Scientist: A lone tryptophan sits in a helix of our target, a flagellar protein, and we have a nanobody to pair with it.

The target sequence is MDPRIQSLHRPLPIPERRPVNQKPSSSFQQFLQEAKEIKVSKHAMERMRDRKIEISEQTWSQIGERMTEASKKGVDQSLVVLNDAALVVSSKNRTVVTAMDRNEAQSQIFTNINGTMFVYE

The starting nanobody is QVQLVESGGGLVQAGGSLRLSCAASGITLSTYIMGWYRQAPGKERELVAGISTGGRKTYYADSVKGRFTISRDNAKNTVYLQMNSLKPEDTAVYYCAAYGSHYSNDAYWGQGTQVTVSS

Backbone model:
Amino acid sequence: MDPRIQSLHRPLPIPERRPVNQKPSSSFQQFLQEAKEIKVSKHAMERMRDRKIEISEQTWSQIGERMTEASKKGVDQSLVVLNDAALVVSSKNRTVVTAMDRNEAQSQIFTNINGTMFVYE
Amino acid sequence: QVQLVESGGGLVQAGGSLRLSCAASGITLSTYIMGWYRQAPGKERELVAGISTGGRKTYYADSVKGRFTISRDNAKNTVYLQMNSLKPEDTAVYYCAAYGSHYSNDAYWGQGTQVTVSS
């Protein structure tokens, strides 16, 4: 299972009658993963967990709208500035590439960024 | 408080149709992935159908493909399951569920509505 979906630890047992229980994402988990509006890379997820960066569904929705706007303008990678965190996102792939707290962001040099968006939480 | 309320269940003869509704309050469904699950007595709960926030992606269990249609009306904050060509094996309690469309841990379930399909 993708660590980005660890929030789906609700047990959804899949009654397997086959001798091989390959971990294709179960049909349900695969659908949920494919239906997610924004993907979070493994790297970004680990950083968000380690820095205790929590983002509400409302804020995620705003980020998604901004990524759509940016993609229409030809922006590939954007810096998303939140109240206590910053994210580097690929608007084209709708993926969070990395994450940091605001203190880290102050000492970072961002390359390959062709857009910046502020999302007030 | 978040509340999902299913309606539209009942008793129907095989070959018949029912339309289930799931109305939400306390959340705006447009940011949630919605699913319909069912649980027959003595069996595990199974996902029957799912629909993405914008409705562009849908999922159907093989046992219901071509017979069931999930849809959503974000203006009414409601999701639907149109069930056609019902079979006795479709008999179950049907639940709607809402899942956050991102990395939040949001998950909500309704109380369920009984669907009984007689021969």
């Amino acid at each position: 299972m993708d660590p980005r979906i660890q929030s789906l630890h609700r047990p959804l047992p899949i009654p397997e009658r086959r001798p091989v229980n390959q971990k294709p994402s179960s049909s349900f988990q695969q659908f949920l993963q494919e239906a997610k509006e924004i993907k979070v890379s493994k790297h970004a997820m680990e950083r968000m967990r380690d820095r205790k960066i929590e983002i509400s569904e409302q804020t995620w929705s705003q980020i998604g709208e901004r990524m759509t706007e940016a993609s229409k303008k030809g922006v590939d990678q954007s810096l998303v500035v939140l109240n206590d965190a910053a994210l580097v996102v690929s608007s084209k792939n709708r993926t969070v590439v990395t994450a940091m707290d605001r203190n880290e962001a102050q000492s970072q040099i961002f390359t390959n960024i062709n857009g910046t968006m502020f999302v007030y939480e | 408080q978040v509340q999902l309320v299913e309606s539209g269940g009942g008793l129907v003869q095989a070959g018949g149709s029912l339309r289930l509704s799931c109305a939400a309050s306390g959340i705006t469904l447009s940011t949630y992935i919605m699913g319909w699950y069912r649980q027959a007595p003595g069996k595990e709960r199974e996902l029957v159908a799912g629909i993405s926030t914008g409705g562009r992606k849908t999922y159907y269990a093989d046992s219901v493909k071509g017979r069931f249609t999930i849809s959503r009306d974000n203006a009414k904050n409601t999701v639907y399951l149109q069930m056609n060509s019902l079979k006795p094996e479709d008999t179950a309690v049907y639940y709607c569920a809402a899942y956050g469309s991102h990395y939040s841990n949001d998950a909500y379930w309704g109380q369920g509505t009984q669907v009984t399909v007689s021969s």

Numbering runs sequentially along each chain, without an antibody scheme.

Colleague: All the structures and binding outcomes here are computed, not measured. The starting nanobody has no reliable pose on the target, and it is our first incumbent. Each candidate mutates the current incumbent and is compared with it.

Scientist: After Ser101Gly, Ser104Thr and Ala107Glu in CDR3, does predicted binding go down?

Colleague: Yes, it does. Neither design docks convincingly, so contacts cannot explain why.

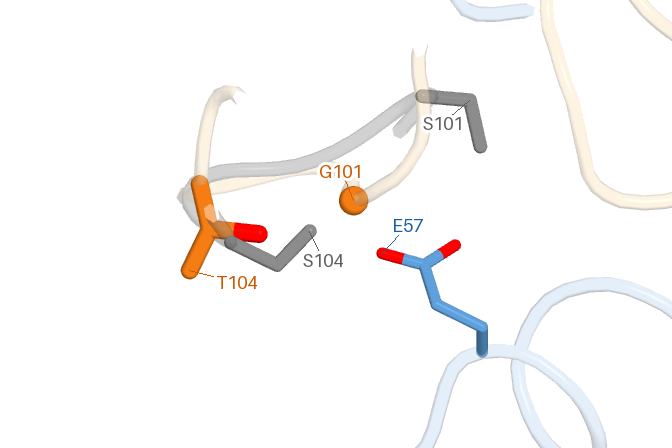
Ser101Gly and Ser104Thr near target Glu57, with the old binder laid onto the new pose; old side chains are gray, new ones orange and target residues blue. Throughout, dashed lines are the polar contacts of just the one model drawn; the text counts only contacts that most of the models share.

Scientist: With Gly50Thr in CDR2 and Ser101Lys, would you expect a stronger or weaker binder?

Colleague: Weaker, as modelled. The placement stays uncertain, and neither mutation can be singled out.

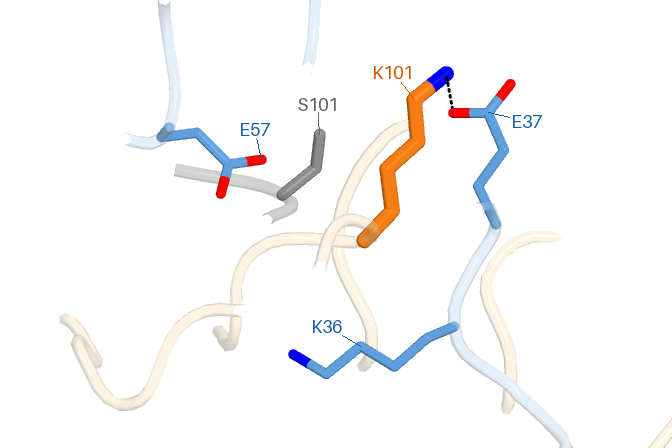
Ser101Lys with target Lys36, Glu37 and Glu57.

Scientist: Does Gly50Ser alone push predicted affinity up or down?

Colleague: Down. Even this small side chain is disfavored, though there is no trustworthy interface to show why.

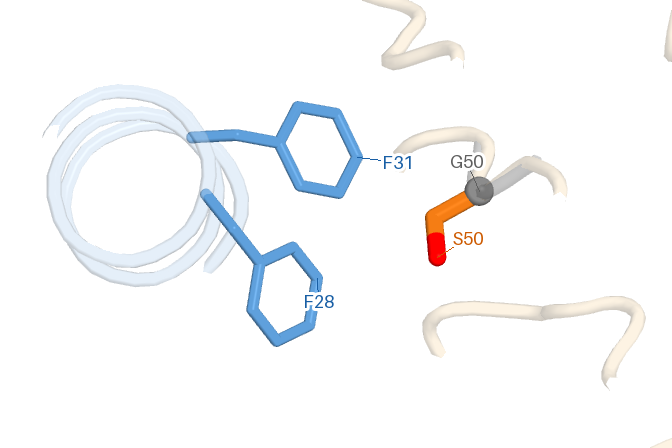
Gly50Ser near target Phe28 and Phe31, with the old binder laid onto the new pose.

Scientist: Say whether Lys57Leu in CDR2, with Ser101Lys and His102Tyr, hurts or helps.

Colleague: It helps predicted binding, and this becomes the incumbent. A defined pose appears, with Leu57 against the target's helical Phe31, Glu34 and Ala35, a largely nonpolar patch that plausibly suits leucine better than lysine. Lys101 lies along target Glu37, bonding backbone to backbone, and has a backbone hydrogen bond with target Glu57. Tyr102 rests against the target's Glu37, Ile38, Glu57, Trp60 and Ser61, with backbone hydrogen bonds involving Lys36 and Glu57. The gain belongs to the mutations as a group.

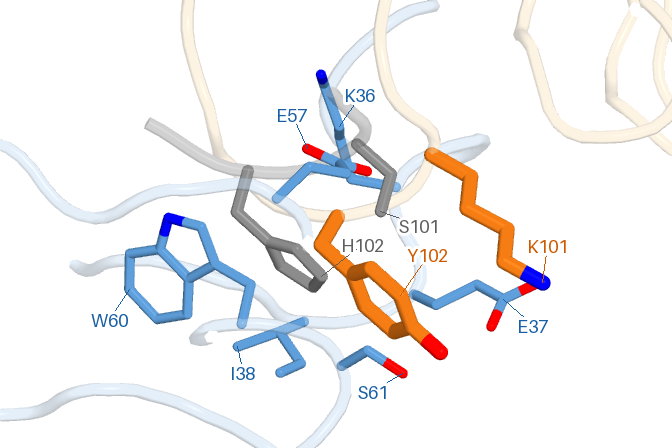
His102Tyr and Ser101Lys among target Lys36, Glu37, Ile38, Glu57, Trp60 and Ser61.

Scientist: After Gly50Arg and Asn105Gly, does computed binding drop?

Colleague: Yes, steeply, and the pose becomes unreliable. Gly50 only grazes target Phe31, and Asn105 target Asn21. A long, charged arginine may fit poorly beside that aromatic ring, but the CDR3 glycine could contribute too.

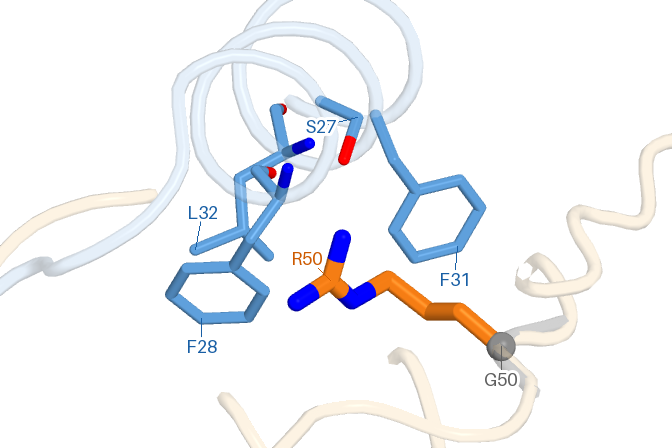
Gly50Arg near target Ser27, Phe28, Phe31 and Leu32, with the variant laid onto the earlier pose.

Scientist: Would Tyr59His in CDR2, with Ala107Glu, make a stronger or weaker binder?

Colleague: Much stronger, by prediction, so it takes over as incumbent. His59 keeps the tyrosine's contacts with target Ser27 and Phe31 and adds Phe28, while Glu107 brushes target Pro11, where alanine had no consistent partner. The pose shifts: the binder's Tyr103 gains a backbone hydrogen bond with target Trp60, and its Ser104 trades a bond with target Lys36 for one with Glu57. The smaller ring may seat better, although neither mutation is isolated.

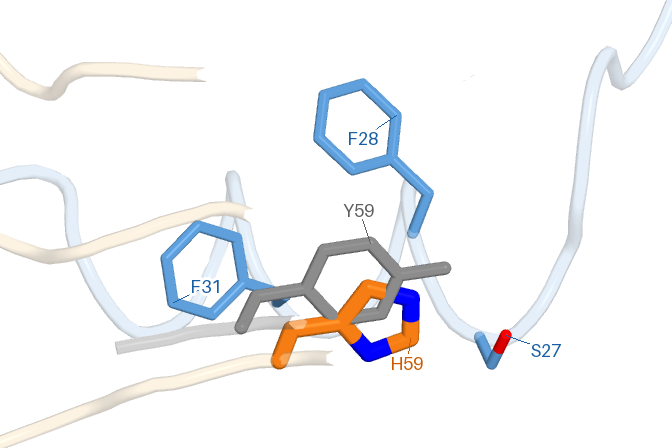
Tyr59His with target Ser27, Phe28 and Phe31.

Scientist: Which way does Tyr102Trp push affinity?

Colleague: Far down in the prediction, with no dependable pose left. Tyrosine fits between the target's Glu37–Ile38 loop and its Trp60 helix, and I infer that the larger double ring is too bulky there.

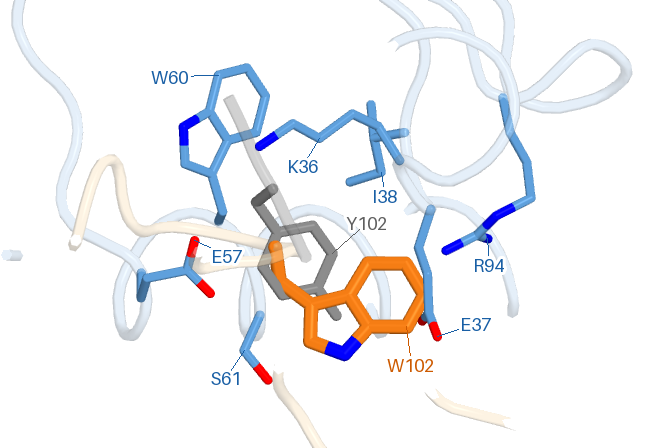
Tyr102Trp near target Glu37, Ile38, Glu57 and Trp60, with the variant laid onto the earlier pose.

Scientist: Does Tyr102Phe with Ser104Thr hurt or help?

Colleague: Neither, as computed, so the incumbent stays. Phe102 packs against the same residues, suggesting that the ring matters more than the hydroxyl. In a shifted pose, positions 102 and 104 lose their hydrogen bonds with target Glu57, and binder Asp106 leaves it too. Thr104 only skims target Ile55 and Trp60.

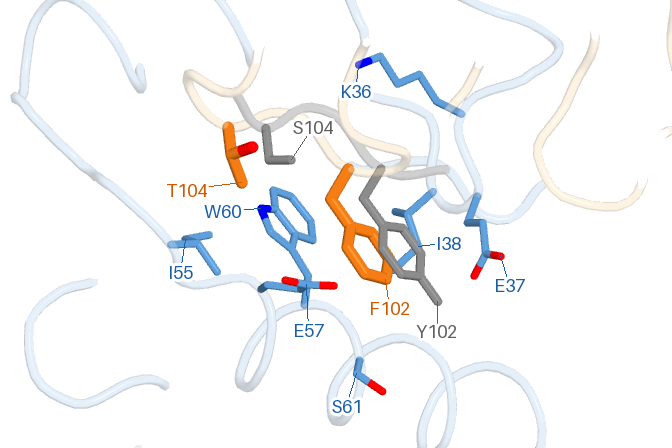
Tyr102Phe and Ser104Thr with target Ile38, Ile55, Glu57 and Trp60.

Scientist: After Thr31Asn in CDR1, does predicted binding fall?

Colleague: No, it rises, and we carry this mutation forward. The pose moves, but neither threonine nor asparagine touches the target consistently, so the contacts leave the gain unexplained.

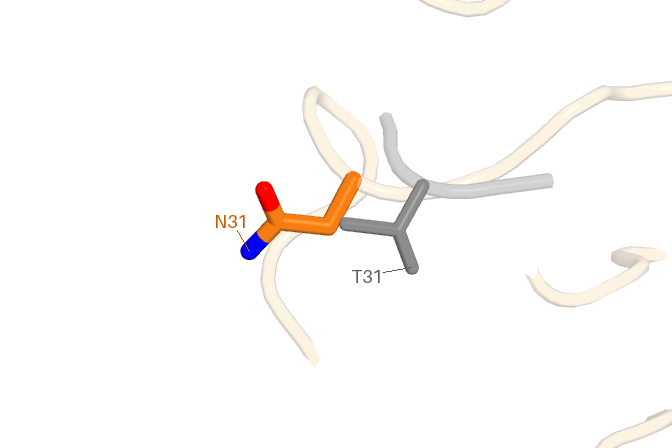
Thr31Asn, with no target residue close enough to be drawn.

Scientist: With Gly50Leu, Tyr99Leu and Tyr103Arg, is the binder stronger or weaker?

Colleague: Predicted to be far weaker, without a credible pose. In the incumbent, Gly50 just reaches target Phe28 and Phe31, Tyr99 leans on Phe28 and Leu32, and Tyr103 spans Lys36, Lys39, Val40, Met45 and Trp60. Arginine would bring positive charge near those lysines, one possible cause among several.

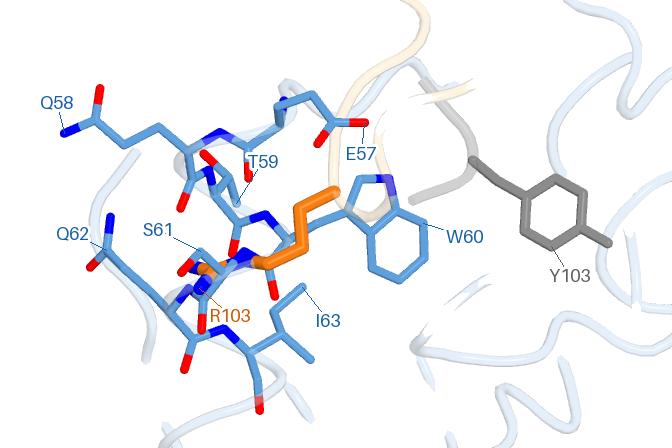
Tyr103Arg near target Glu57, Trp60, Ser61 and Ile63, with the variant laid onto the earlier pose.

Scientist: Do Leu57His, Lys101Trp and Ser104Thr move affinity up or down?

Colleague: Sharply down in the model, and the docking turns uncertain. They remove Leu57 from target Phe31 and Glu34, and the salt bridge Lys101 now makes with target Glu37. Ser104, bonded to target Glu57, also goes, but threonine was tolerated there alongside Phe102, so I suspect the other mutations.

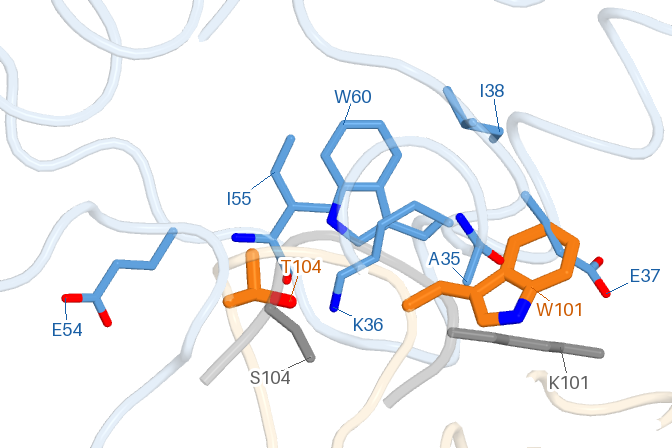
Lys101Trp and Ser104Thr near target Glu37, Ile38, Ile55 and Trp60, with the variant laid onto the earlier pose.

Scientist: Say whether Tyr99Val in CDR3 hurts or helps.

Colleague: Neither; predicted binding is comparable, and the incumbent stands. Valine gives up the packing on target Phe28 and Leu32 and merely grazes Lys36. The pose shifts, and Lys101 loses its backbone bond with target Glu57. Evidently a visible contact can be dispensable.

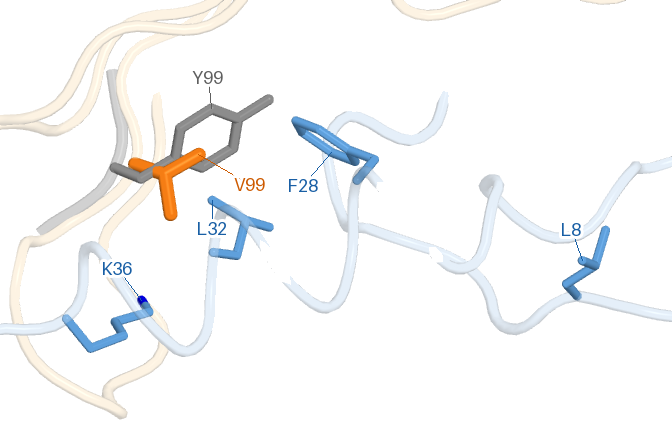
Tyr99Val with target Leu8, Phe28, Leu32 and Lys36.

Scientist: After Ile33Tyr in CDR1, Gly100His and Tyr102Phe, does binding go down?

Colleague: Yes, the predicted loss is large, and no clear pose survives. Ile33 nestles against target Phe31, Ala35 and Lys36, while Gly100 has a backbone hydrogen bond with Lys36. Rings at these close positions may crowd the interface, a likelier cause than Phe102, which kept its packing earlier.

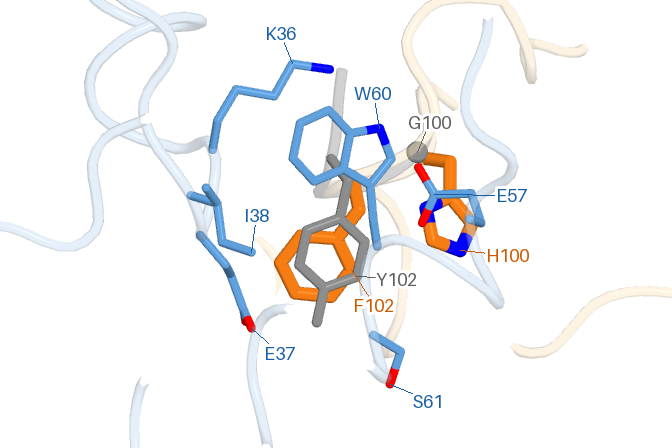
Tyr102Phe and Gly100His near target Lys36, Glu37, Ile38 and Trp60, with the variant laid onto the earlier pose.

Scientist: Would you call Lys101Arg, Tyr102Glu and Tyr103Trp together stronger or weaker?

Colleague: Much weaker, computationally, with no settled placement. Arginine keeps the positive charge, but Glu102 swaps a well-packed ring for an acid near target Glu37 and Glu57, and Trp103 adds bulk beside target Trp60. Repulsion and crowding are both plausible.

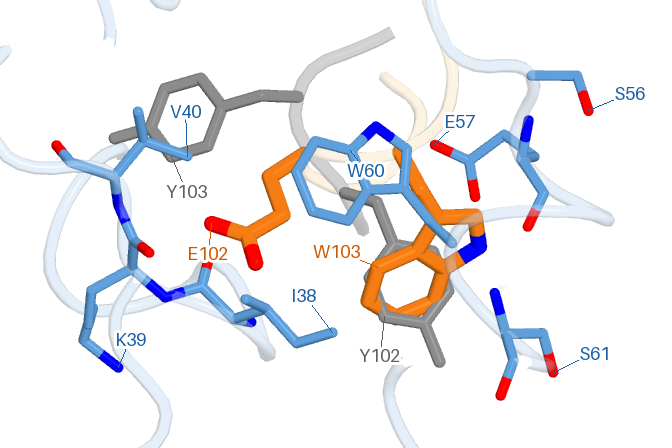
Tyr102Glu and Tyr103Trp near target Ile38, Val40, Glu57 and Trp60, with the variant laid onto the earlier pose.

Scientist: What is your opinion of Gly50Ile with Thr58Phe in CDR2: up or down?

Colleague: Predicted affinity goes a long way down. Ile50 packs against target Phe28 and Phe31, which glycine hardly reaches, and Phe58 brushes Phe31 as threonine does. However, binder Ile33 loses Phe31, and His59 stops packing on Ser27 and Phe28. A new His59 hydrogen bond to target Ser27 and a Tyr103 contact with target Met48 apparently do not compensate. The added bulk may displace better contacts.

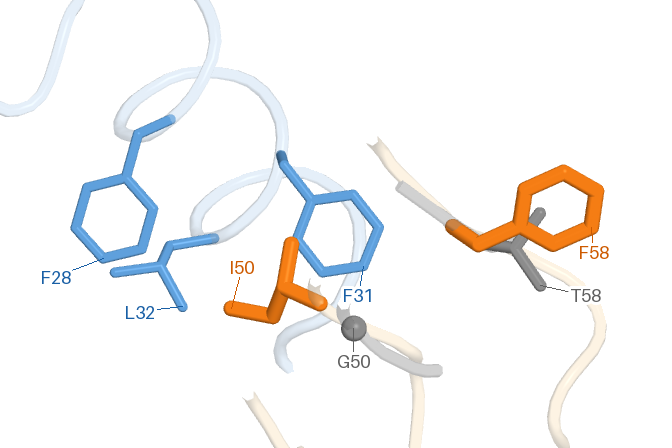
Gly50Ile and Thr58Phe with target Phe28, Phe31 and Leu32.

Scientist: Does Asn105Tyr hurt or help?

Colleague: Neither, in the prediction, so it is not kept. Tyrosine rests on target Glu54, which asparagine only skims, but the extra contact seems to be worth little.

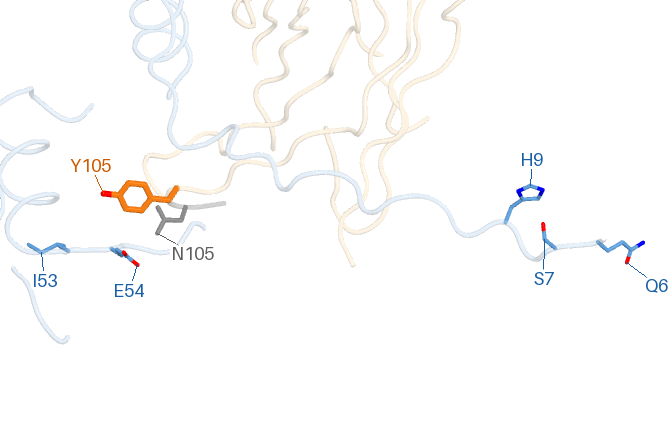
Asn105Tyr with target Gln6, Ser7, His9, Ile53 and Glu54.

Scientist: After Lys101Ser, does modelled binding decline?

Colleague: Yes, greatly. Serine keeps the backbone bonds with target Glu37 and Glu57 and adds a hydrogen bond to Glu57, which binder Tyr32 now touches too. But the salt bridge and packing with Glu37 vanish, as do Ile33's contact with target Lys36, Tyr103's bond with Trp60 and Asp106's contact with Glu57. This single mutation suggests that lysine's reach and charge help anchor the loop.

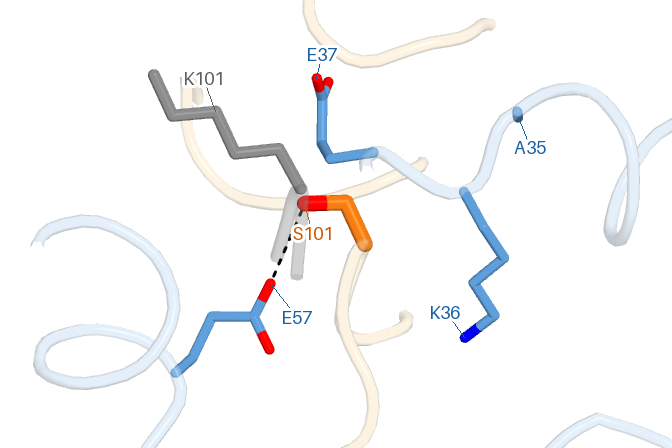
Lys101Ser with target Ala35, Lys36, Glu37 and Glu57.

Scientist: Would Ile33Leu, Thr58Leu and Tyr103Val give a stronger or weaker binder?

Colleague: A far weaker one is predicted, with no reliable pose. Valine probably cannot cover the surface Tyr103 spans, from target Lys36 to Trp60. Leu33 also reshapes a contact with target Phe31, which Thr58 only grazes, so the cause remains uncertain.

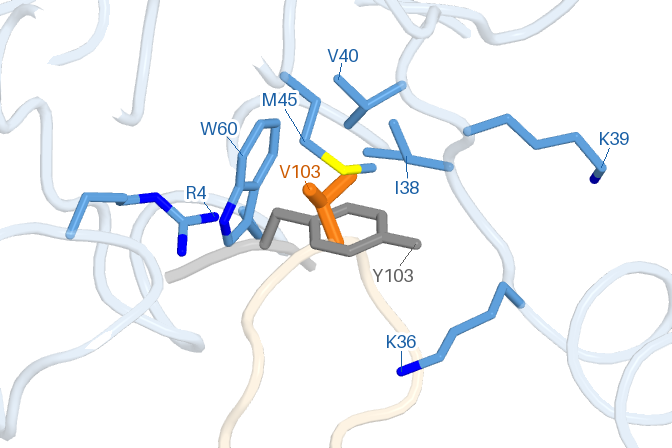
Tyr103Val near target Lys36, Lys39, Val40, Met45 and Trp60.

Scientist: Which design is best overall?

Colleague: The incumbent carrying Thr31Asn, Lys57Leu, Tyr59His, Ser101Lys, His102Tyr and Ala107Glu. It is predicted to bind far better than the start, with a confidently modelled interface.

Its sequence is QVQLVESGGGLVQAGGSLRLSCAASGITLSNYIMGWYRQAPGKERELVAGISTGGRLTHYADSVKGRFTISRDNAKNTVYLQMNSLKPEDTAVYYCAAYGKYYSNDEYWGQGTQVTVSS

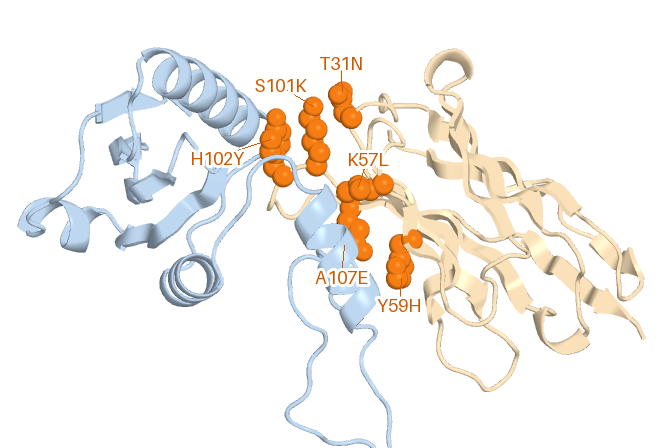
The final complex, with the target pale blue, the binder pale orange and side chains that differ from the start as orange spheres.

Scientist: So what does this target want from a binder?

Colleague: The predictions favor covering two areas. The target's helix bearing Phe28 and Phe31 takes compact side chains: the binder's Ile33, Leu57 and His59, supported by framework Leu47. The target's Lys36–Val40 loop and Trp60 helix take CDR3, with Gly100 for a close backbone approach, Lys101 to pair with target Glu37, a single aromatic ring at 102 and tyrosine at 103. Binder positions 99, 104 and 105 look more forgiving.

They disfavor tryptophan at 102 and serine at 101. Every candidate replacing Gly50, Ile33, Gly100 or Tyr103 also fares worse, though usually alongside other mutations, so those are best left alone. Above all, avoid adding bulk that wins a contact by displacing its neighbors.